Student: A loop serine, ringed by binder residues, stands out at this site on a cupin domain-containing protein from Halobacteria.

The target is: MVNVKSLQKLDGAPHANAFPSEEPKTIRLTLSEGEHVEPHAHPDREIVLYLISGALELQLDGEPYHVDQGDVVHFDGAQEISPVAKTDCTGLLVLAAKREAPNGKDLDNE

The starting 71-residue minibinder is: SNMSPKMERSMMNQILLEAEAALEKGFTEEEAKKDLEYSRKIVERLMKKYPEFKKKMEELFKKIRELNAQQ

Predicted structure:
Amino acid sequence: MVNVKSLQKLDGAPHANAFPSEEPKTIRLTLSEGEHVEPHAHPDREIVLYLISGALELQLDGEPYHVDQGDVVHFDGAQEISPVAKTDCTGLLVLAAKREAPNGKDLDNE
Amino acid sequence: SNMSPKMERSMMNQILLEAEAALEKGFTEEEAKKDLEYSRKIVERLMKKYPEFKKKMEELFKKIRELNAQQ
């Protein structure tokens, strides 16, 4: 089955869930300049943020990471996460279930 | 000092939407709680701050439990 949603037509801020109770979680992030989401964690998730417009500071365990329009960020959800808008901004969040232990033993004996 | 009441109301609406979707999909209570968009810390804070939100969340989770207890 294919479900198509227009991000700009979703209701809700700072988070609007495009496909409620579906996997992977697909969420539009919308913040106005100066707004933030209080620190929170998603311990069972790997997270991708694609910033569609604007700029934000992504705080992970209190460490700031600057994110500009067009940037893609991958991070561990098992941190204290707090996005802080530097401008009005819109992003796409994909929260995926953590995969099994990293691929480390694909044995090329050569 | 944290988020504006307008932002908090929007967050609560999204949480309720997610819980309703979980009910419609037949999630267990455990599955529905894990599926919430916002962390348990945020949800619990909002439930303490907004009694009507707490009531709606309790009603939805009661329905989830009742549907899973149907035999």
């Amino acid at each position: 089955m294919v479900n198509v949603k227009s991000l700009q037509k979703l209701d809700g801020a700072p988070h609007a869930n495009a496909f409620p109770s579906e996997e992977p979680k697909t969420i539009r992030l919308t913040l106005s300049e100066g707004e933030h989401v209080e620190p929170h964690a998603h311990p069972d998730r790997e997270i991708v943020l694609y910033l569609i417009s604007g700029a934000l500071e992504l705080q992970l365990d209190g460490e700031p990471y600057h994110v500009d329009q067009g940037d893609v960020v991958h991070f561990d959800g098992a941190q204290e996460i707090s996005p802080v808008a530097k401008t009005d901004c819109t992003g796409l969040l994909v929260l995926a279930a953590k995969r099994e232990a990293p691929n480390g033993k694909d044995l090329d004996n050569e | 000092s944290n988020m504006s009441p307008k932002m908090e109301r929007s967050m609560m609406n999204q949480i309720l939407l997610e819980a309703e979707a979980a009910l419609e999909k037949g999630f267990t209570e455990e599955e529905a709680k894990k599926d919430l968009e916002y962390s348990r810390k945020i949800v619990e804070r909002l439930m303490k701050k907004y009694p009507e939100f707490k009531k709606k969340m309790e009603e939805l989770f009661k329905k989830i439990r009742e549907l899973n207890a149907q035999q």

Tutor: That is target Ser21. All structures and outcomes here come from computation, not from experiment.

Student: What is the expected binding outcome of the binder swaps p.Gln14Met + p.Ala21Gly?

Tutor: Probably diminished binding, so the starting design remains the current lead. In the first helix, Gln14 hydrogen-bonds to the backbone of target Asp11 and Asn17, and Ala21 rests against target Pro20. The mutant cannot be placed reliably, but methionine lacks the bonding amide and glycine may loosen the helix.

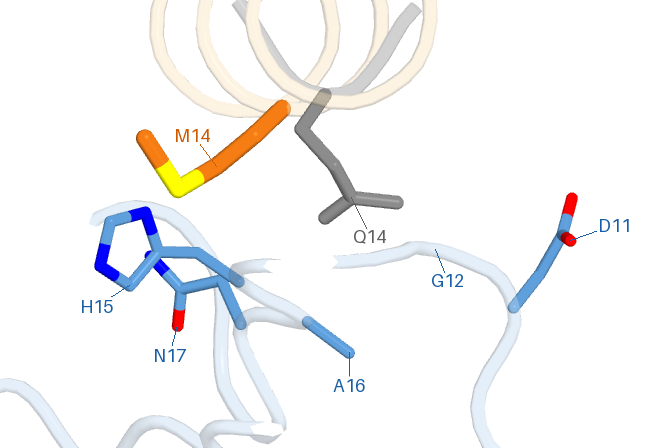
The p.Gln14Met swap near target Asp11 and Asn17, with the old side chain gray, the new orange and target residues blue. In every panel, a dashed line is a polar contact in that particular model; the text counts only contacts that most of the models share.

Student: Is p.Met7Gln + p.Tyr38Leu favourable or unfavourable for binding?

Tutor: Favourable, as modelled, and it becomes the current lead. Gln7 keeps methionine's contact with target Pro14 but leaves Glu35. Binder loop residue 38 moves from target His15 to His42, packing there and bonding through its own backbone. Either swap could be responsible.

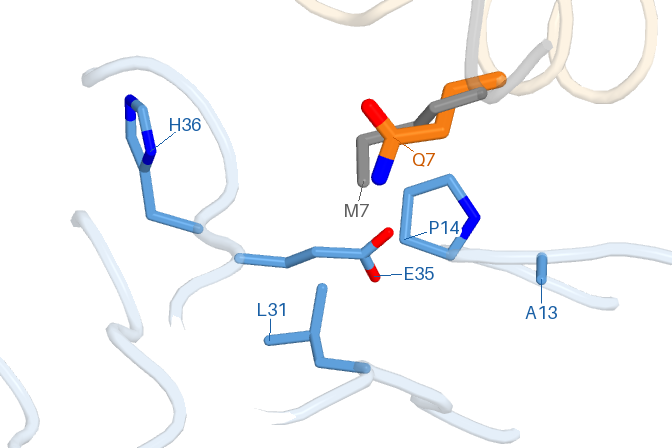
The p.Met7Gln swap near target Pro14 and Glu35.

Student: Does p.Glu18His + p.Ala21Asn disrupt association with the target?

Tutor: Yes, severe disruption is predicted, and the mutant is dropped. No dependable structure emerges, though losing the salt bridge from Glu18 to target Lys25 is a plausible cause.

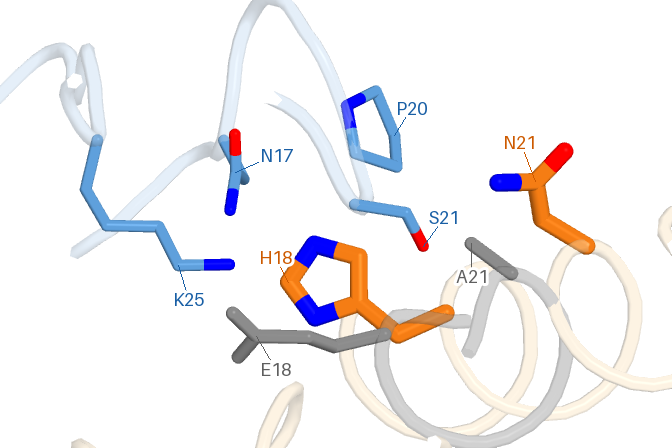
The p.Glu18His + p.Ala21Asn swaps near target Pro20, Ser21 and Lys25.

Student: Is the effect of p.Lys25His + p.Asp35Glu on affinity positive, negative or null?

Tutor: Strongly negative in the prediction, so the current lead stands. Binder Lys25 pairs with target Glu22, while Asp35, in the second helix, bonds to target Ser21 and Lys25. The mutant's placement is uncertain; mostly neutral histidine and longer glutamate may both upset this network.

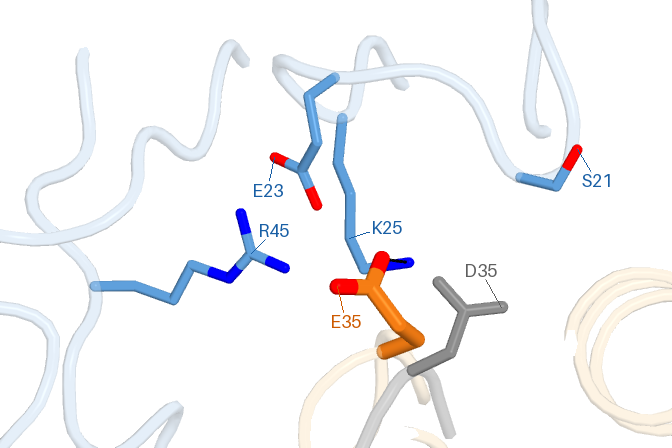
The p.Asp35Glu swap near target Ser21, Glu23 and Lys25.

Student: Does p.Ser1Thr + p.Glu18Ser reduce affinity?

Tutor: Yes, computed affinity falls, and neither swap stays. The binder's first residue loses its hydrogen bonding to target His36. Ser18 keeps a backbone bond to target Ser21 but lacks the charge to pair with target Lys25. Either loss could matter.

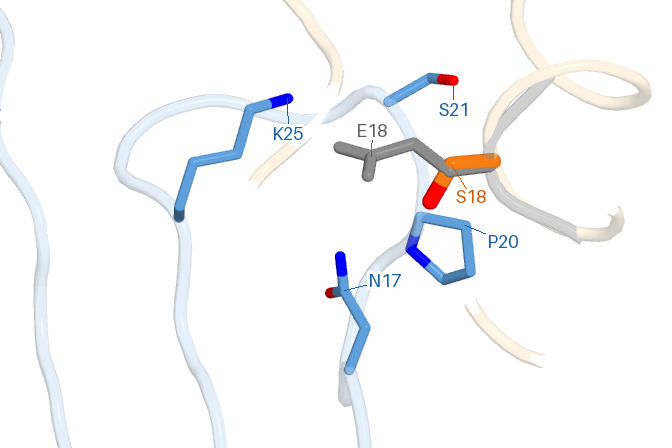
The p.Glu18Ser swap near target Ser21 and Lys25.

Student: Would the binder bind better or worse after p.Gln14Glu + p.Leu38Tyr?

Tutor: Far worse, by prediction, so both are discarded. There is no trustworthy pose to inspect. The starting design accommodates Tyr38, so suspicion falls on Glu14, which cannot donate hydrogen bonds as glutamine does and brings negative charge near target Asp11.

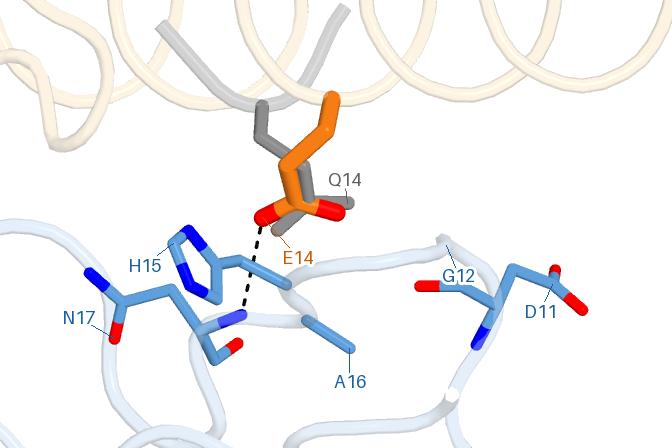
The p.Gln14Glu swap near target Asp11 and Asn17.

Student: What outcome is expected from p.Ser1Tyr + p.Asn2Arg?

Tutor: Probably unchanged binding, and the current lead stays. Tyr1 still hydrogen-bonds to target His36, and Arg2, like asparagine, only grazes target Glu38. The binder's tip seems to have room for bulk.

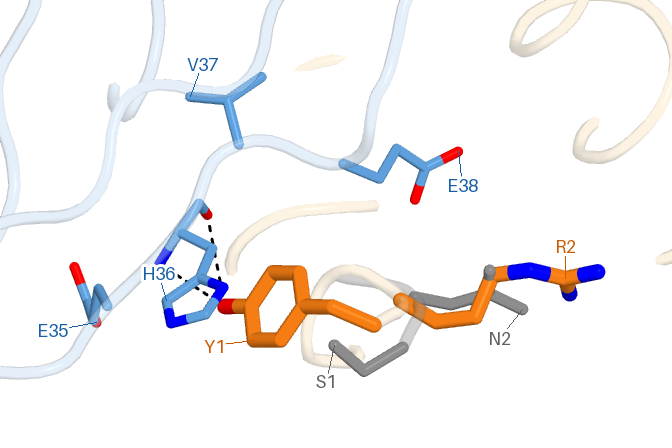
The p.Ser1Tyr + p.Asn2Arg swaps near target His36 and Glu38.

Student: Is p.Ser10His + p.Phe27Tyr favourable or unfavourable?

Tutor: Very unfavourable, as computed, so it is set aside. Ser10, in the first helix, bonds to the backbone of target Ala13, and loop residue Phe27 lies against target Ser21. The mutant's arrangement is unresolved, but histidine may be too large so near the target's backbone.

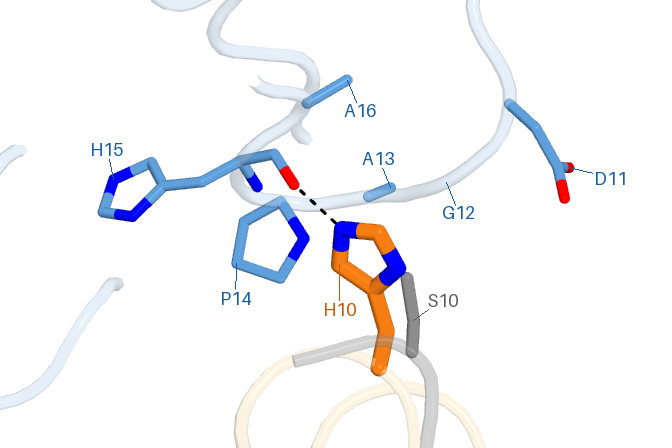
The p.Ser10His swap near target Ala13 and Pro14.

Student: Does p.Lys33Leu + p.Glu37Trp disrupt association?

Tutor: No, association is predicted to improve, making this the current lead. Glu37, in a binder loop, sits near the like-charged target Asp44. Trp37 instead packs against target His15, Lys25, Ile27 and Leu95, and its backbone bonds to His42. Covering these strands and relieving repulsion probably explain the gain, since binder position 33 makes no lasting contact either way, though neither swap is tested alone.

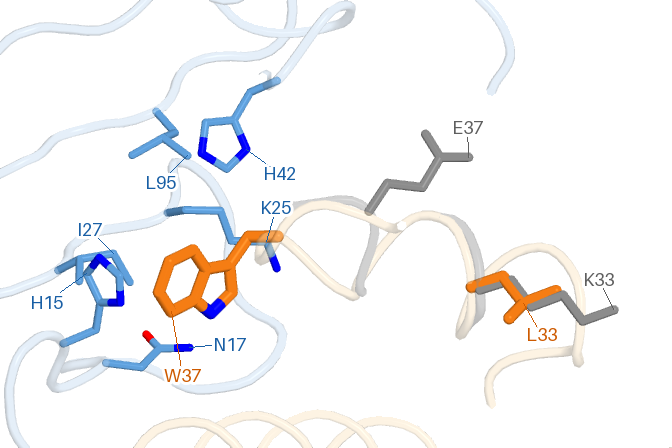
The p.Lys33Leu + p.Glu37Trp swaps with target His15, Ile27 and Leu95, the old binder laid onto the new pose.

Student: Is the effect of p.Leu38Gly + p.Arg40Met positive, negative or null?

Tutor: Negative for modelled affinity, so neither is kept. Position 38 now only brushes the target with either residue, and position 40 has no stable contact, so local contacts explain little. Glycine may slacken the loop; elsewhere, Met3 loses target Val37 and Glu38.

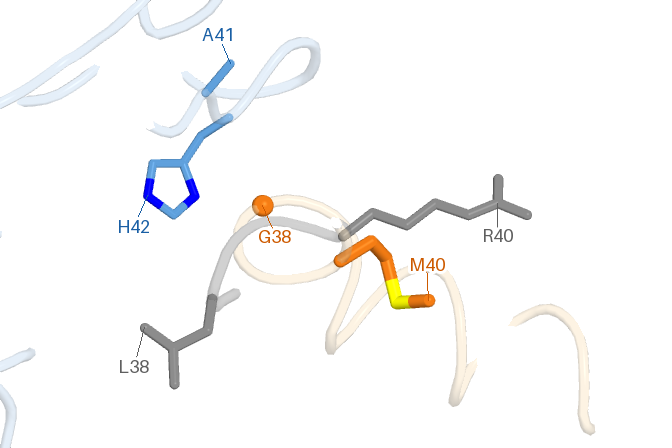
The p.Leu38Gly + p.Arg40Met swaps with target Ala41 and His42, the old binder laid onto the new pose.

Student: Does p.Lys25Asp + p.Asp35Glu reduce affinity?

Tutor: Yes, predicted affinity drops sharply, and the current lead holds. Asp25 bonds to target Ser21 but forfeits the salt bridge to Glu22. Glu35 still pairs with target Lys25 but lets go of Ser21. Trading a base for an acid probably suits this acidic target loop poorly.

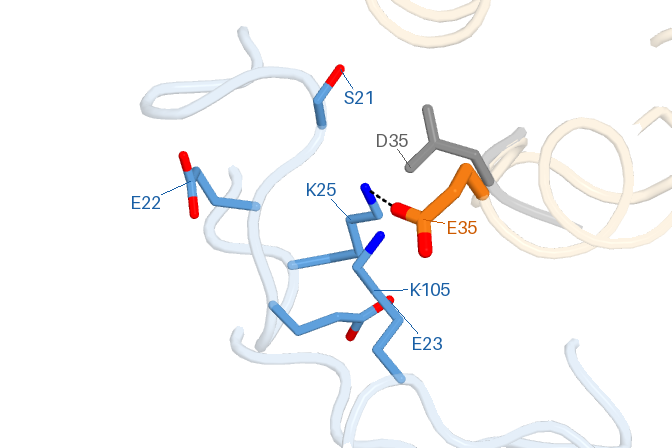
The p.Asp35Glu swap near target Ser21, Glu22, Glu23 and Lys25.

Student: Would binding be better or worse after p.Ala21Ser + p.Phe27Tyr?

Tutor: Neither; it is expected to be similar, and the pair is not adopted. Both new hydroxyls bond to target Ser21, perhaps only repaying the cost of shedding water. Tolerance of Tyr27 here points to His10 as the earlier problem.

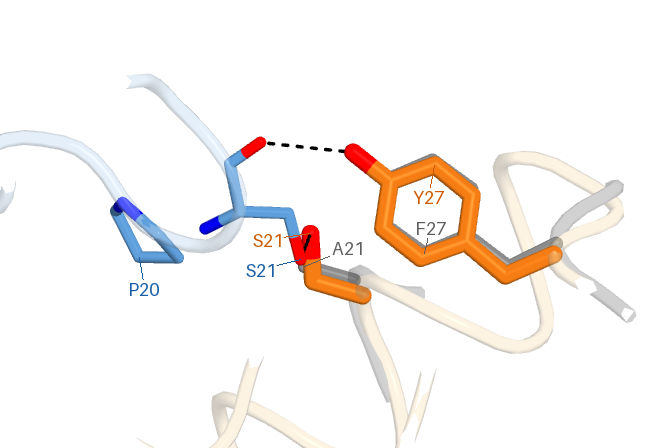
The p.Ala21Ser + p.Phe27Tyr swaps near target Pro20 and Ser21.

Student: What is the expected outcome of p.Gln14Tyr + p.Ala22Leu?

Tutor: Probably greatly diminished binding, so the mutant is dropped. It has no convincing placement. Gln14 lies against target His15 and Ala16, and the backbone of Ala22 bonds to target Ser21, so larger side chains may push the first helix away.

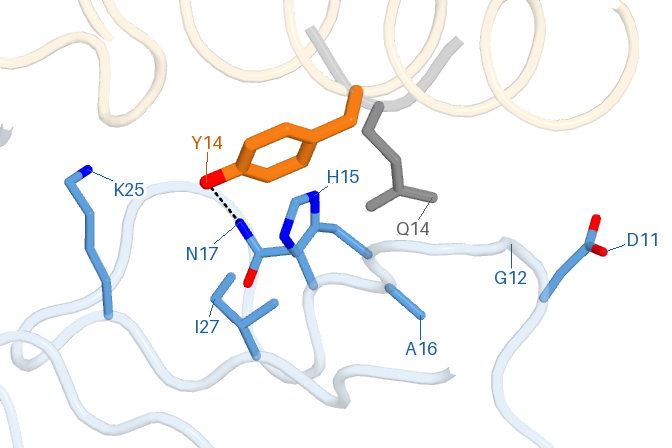
The p.Gln14Tyr swap near target Asp11, His15 and Asn17.

Student: Is p.Asp35Leu + p.Arg40His favourable or unfavourable?

Tutor: Unfavourable in the model, leaving the current lead in place. Leu35 touches target Ser21 and Glu23, but loses aspartate's hydrogen bond to Ser21 and salt bridge to target Lys25. Position 40 still makes no lasting contact, so those polar bonds seem to outweigh any repulsion from Glu23.

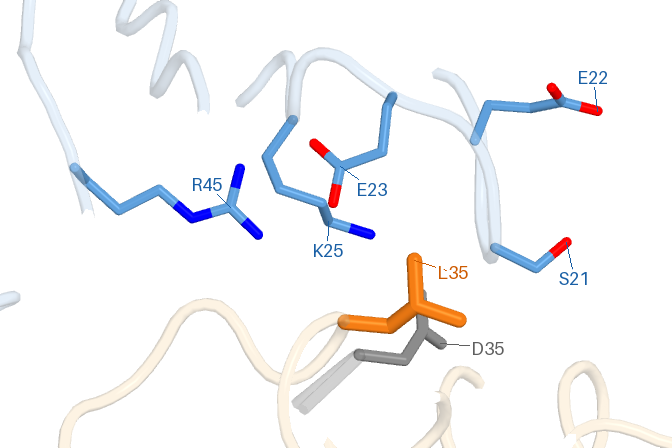
The p.Asp35Leu swap near target Ser21, Glu23 and Lys25.

Student: Does p.Ala21His + p.Phe27Glu disrupt association?

Tutor: Yes, weaker association is predicted, and neither swap stays. His21 keeps contact with target Pro20 and bonds to Ser21, but Glu27 hardly reaches that serine. Losing the ring's packing and adding an acid near an acidic loop may be the cost.

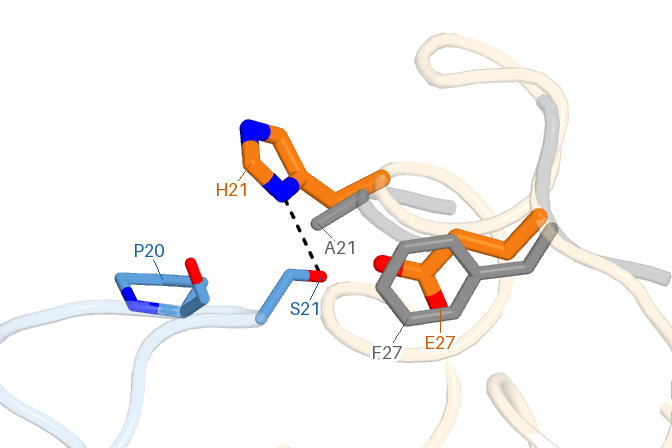
The p.Ala21His + p.Phe27Glu swaps near target Pro20 and Ser21.

Student: Is the effect of p.Ala21Ser + p.Val43Ile positive, negative or null?

Tutor: Positive for computed affinity, and this becomes the current lead. Binder Ser21 trades packing against target Pro20 for a hydrogen bond to target Ser21. Position 43, in the third helix, has no persistent target contact before or after. The same serine swap is neutral alongside Tyr27, so isoleucine may help within the binder, but the contacts cannot settle it.

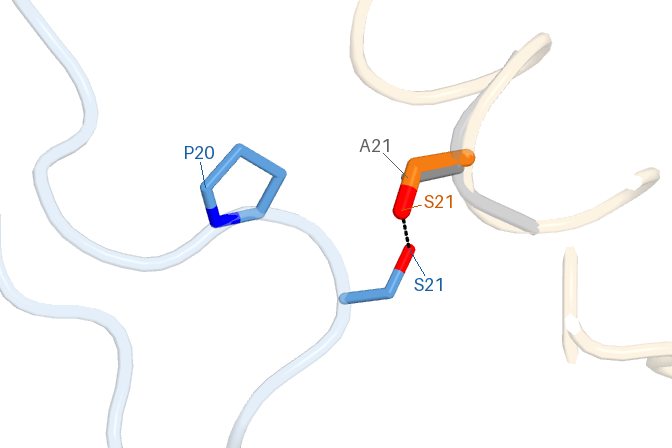
The p.Ala21Ser swap near target Pro20 and Ser21.

Student: Does p.Trp37Phe + p.Ile42Tyr reduce affinity?

Tutor: Yes, a large reduction is predicted, so both are discarded. Without a reliable structure the reason is a guess: phenylalanine may cover the target strands less fully, and tyrosine may crowd target Glu38 and His40, where Ile42 fits.

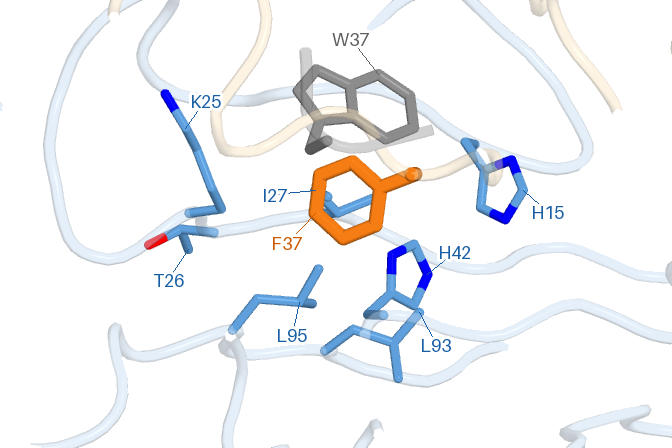
The p.Trp37Phe swap near target His15, Lys25 and Ile27, the mutant laid onto the earlier design's pose.

Student: Which design is best overall?

Tutor: The one carrying p.Met7Gln + p.Ala21Ser + p.Lys33Leu + p.Glu37Trp + p.Tyr38Leu + p.Val43Ile. It is predicted to bind far better than the start, with a confidently modelled interface.

Its sequence is: SNMSPKQERSMMNQILLEAESALEKGFTEEEALKDLWLSRKIIERLMKKYPEFKKKMEELFKKIRELNAQQ

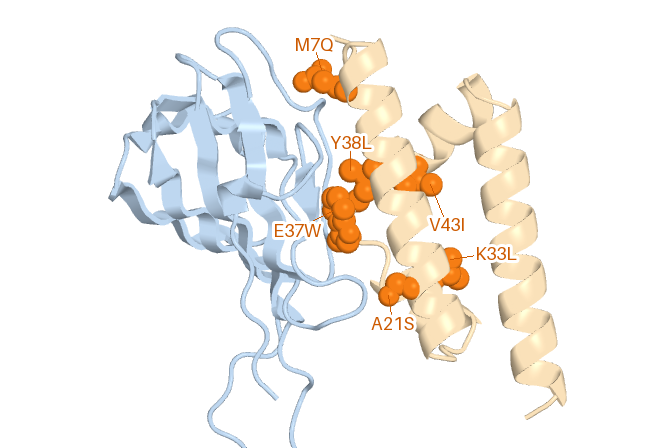
The whole final complex, target pale blue and binder pale orange, with side chains that differ from the start as orange spheres.

Student: So what does this target want from a binder?

Tutor: Swaps come in pairs, so preferences at single positions are inferred. Along the target backbone from Asp11 to Asn17, the predictions favour a small Ser10 and the amide of Gln14. Around target Ser21, they favour small residues at binder positions 21 and 22 and an aromatic ring at 27. They also favour matched charges: binder Glu18 and Asp35 for target Lys25, and binder Lys25 for target Glu22. A broad Trp37 covers the target strands, with Leu38 beside it and Ile42 against target Glu38 and His40.

The predictions argue against bulk at binder position 10, replacing Gln14, breaking those salt bridges, lengthening Asp35, acids at 25, 27 or 37, and glycine at 21 or 38.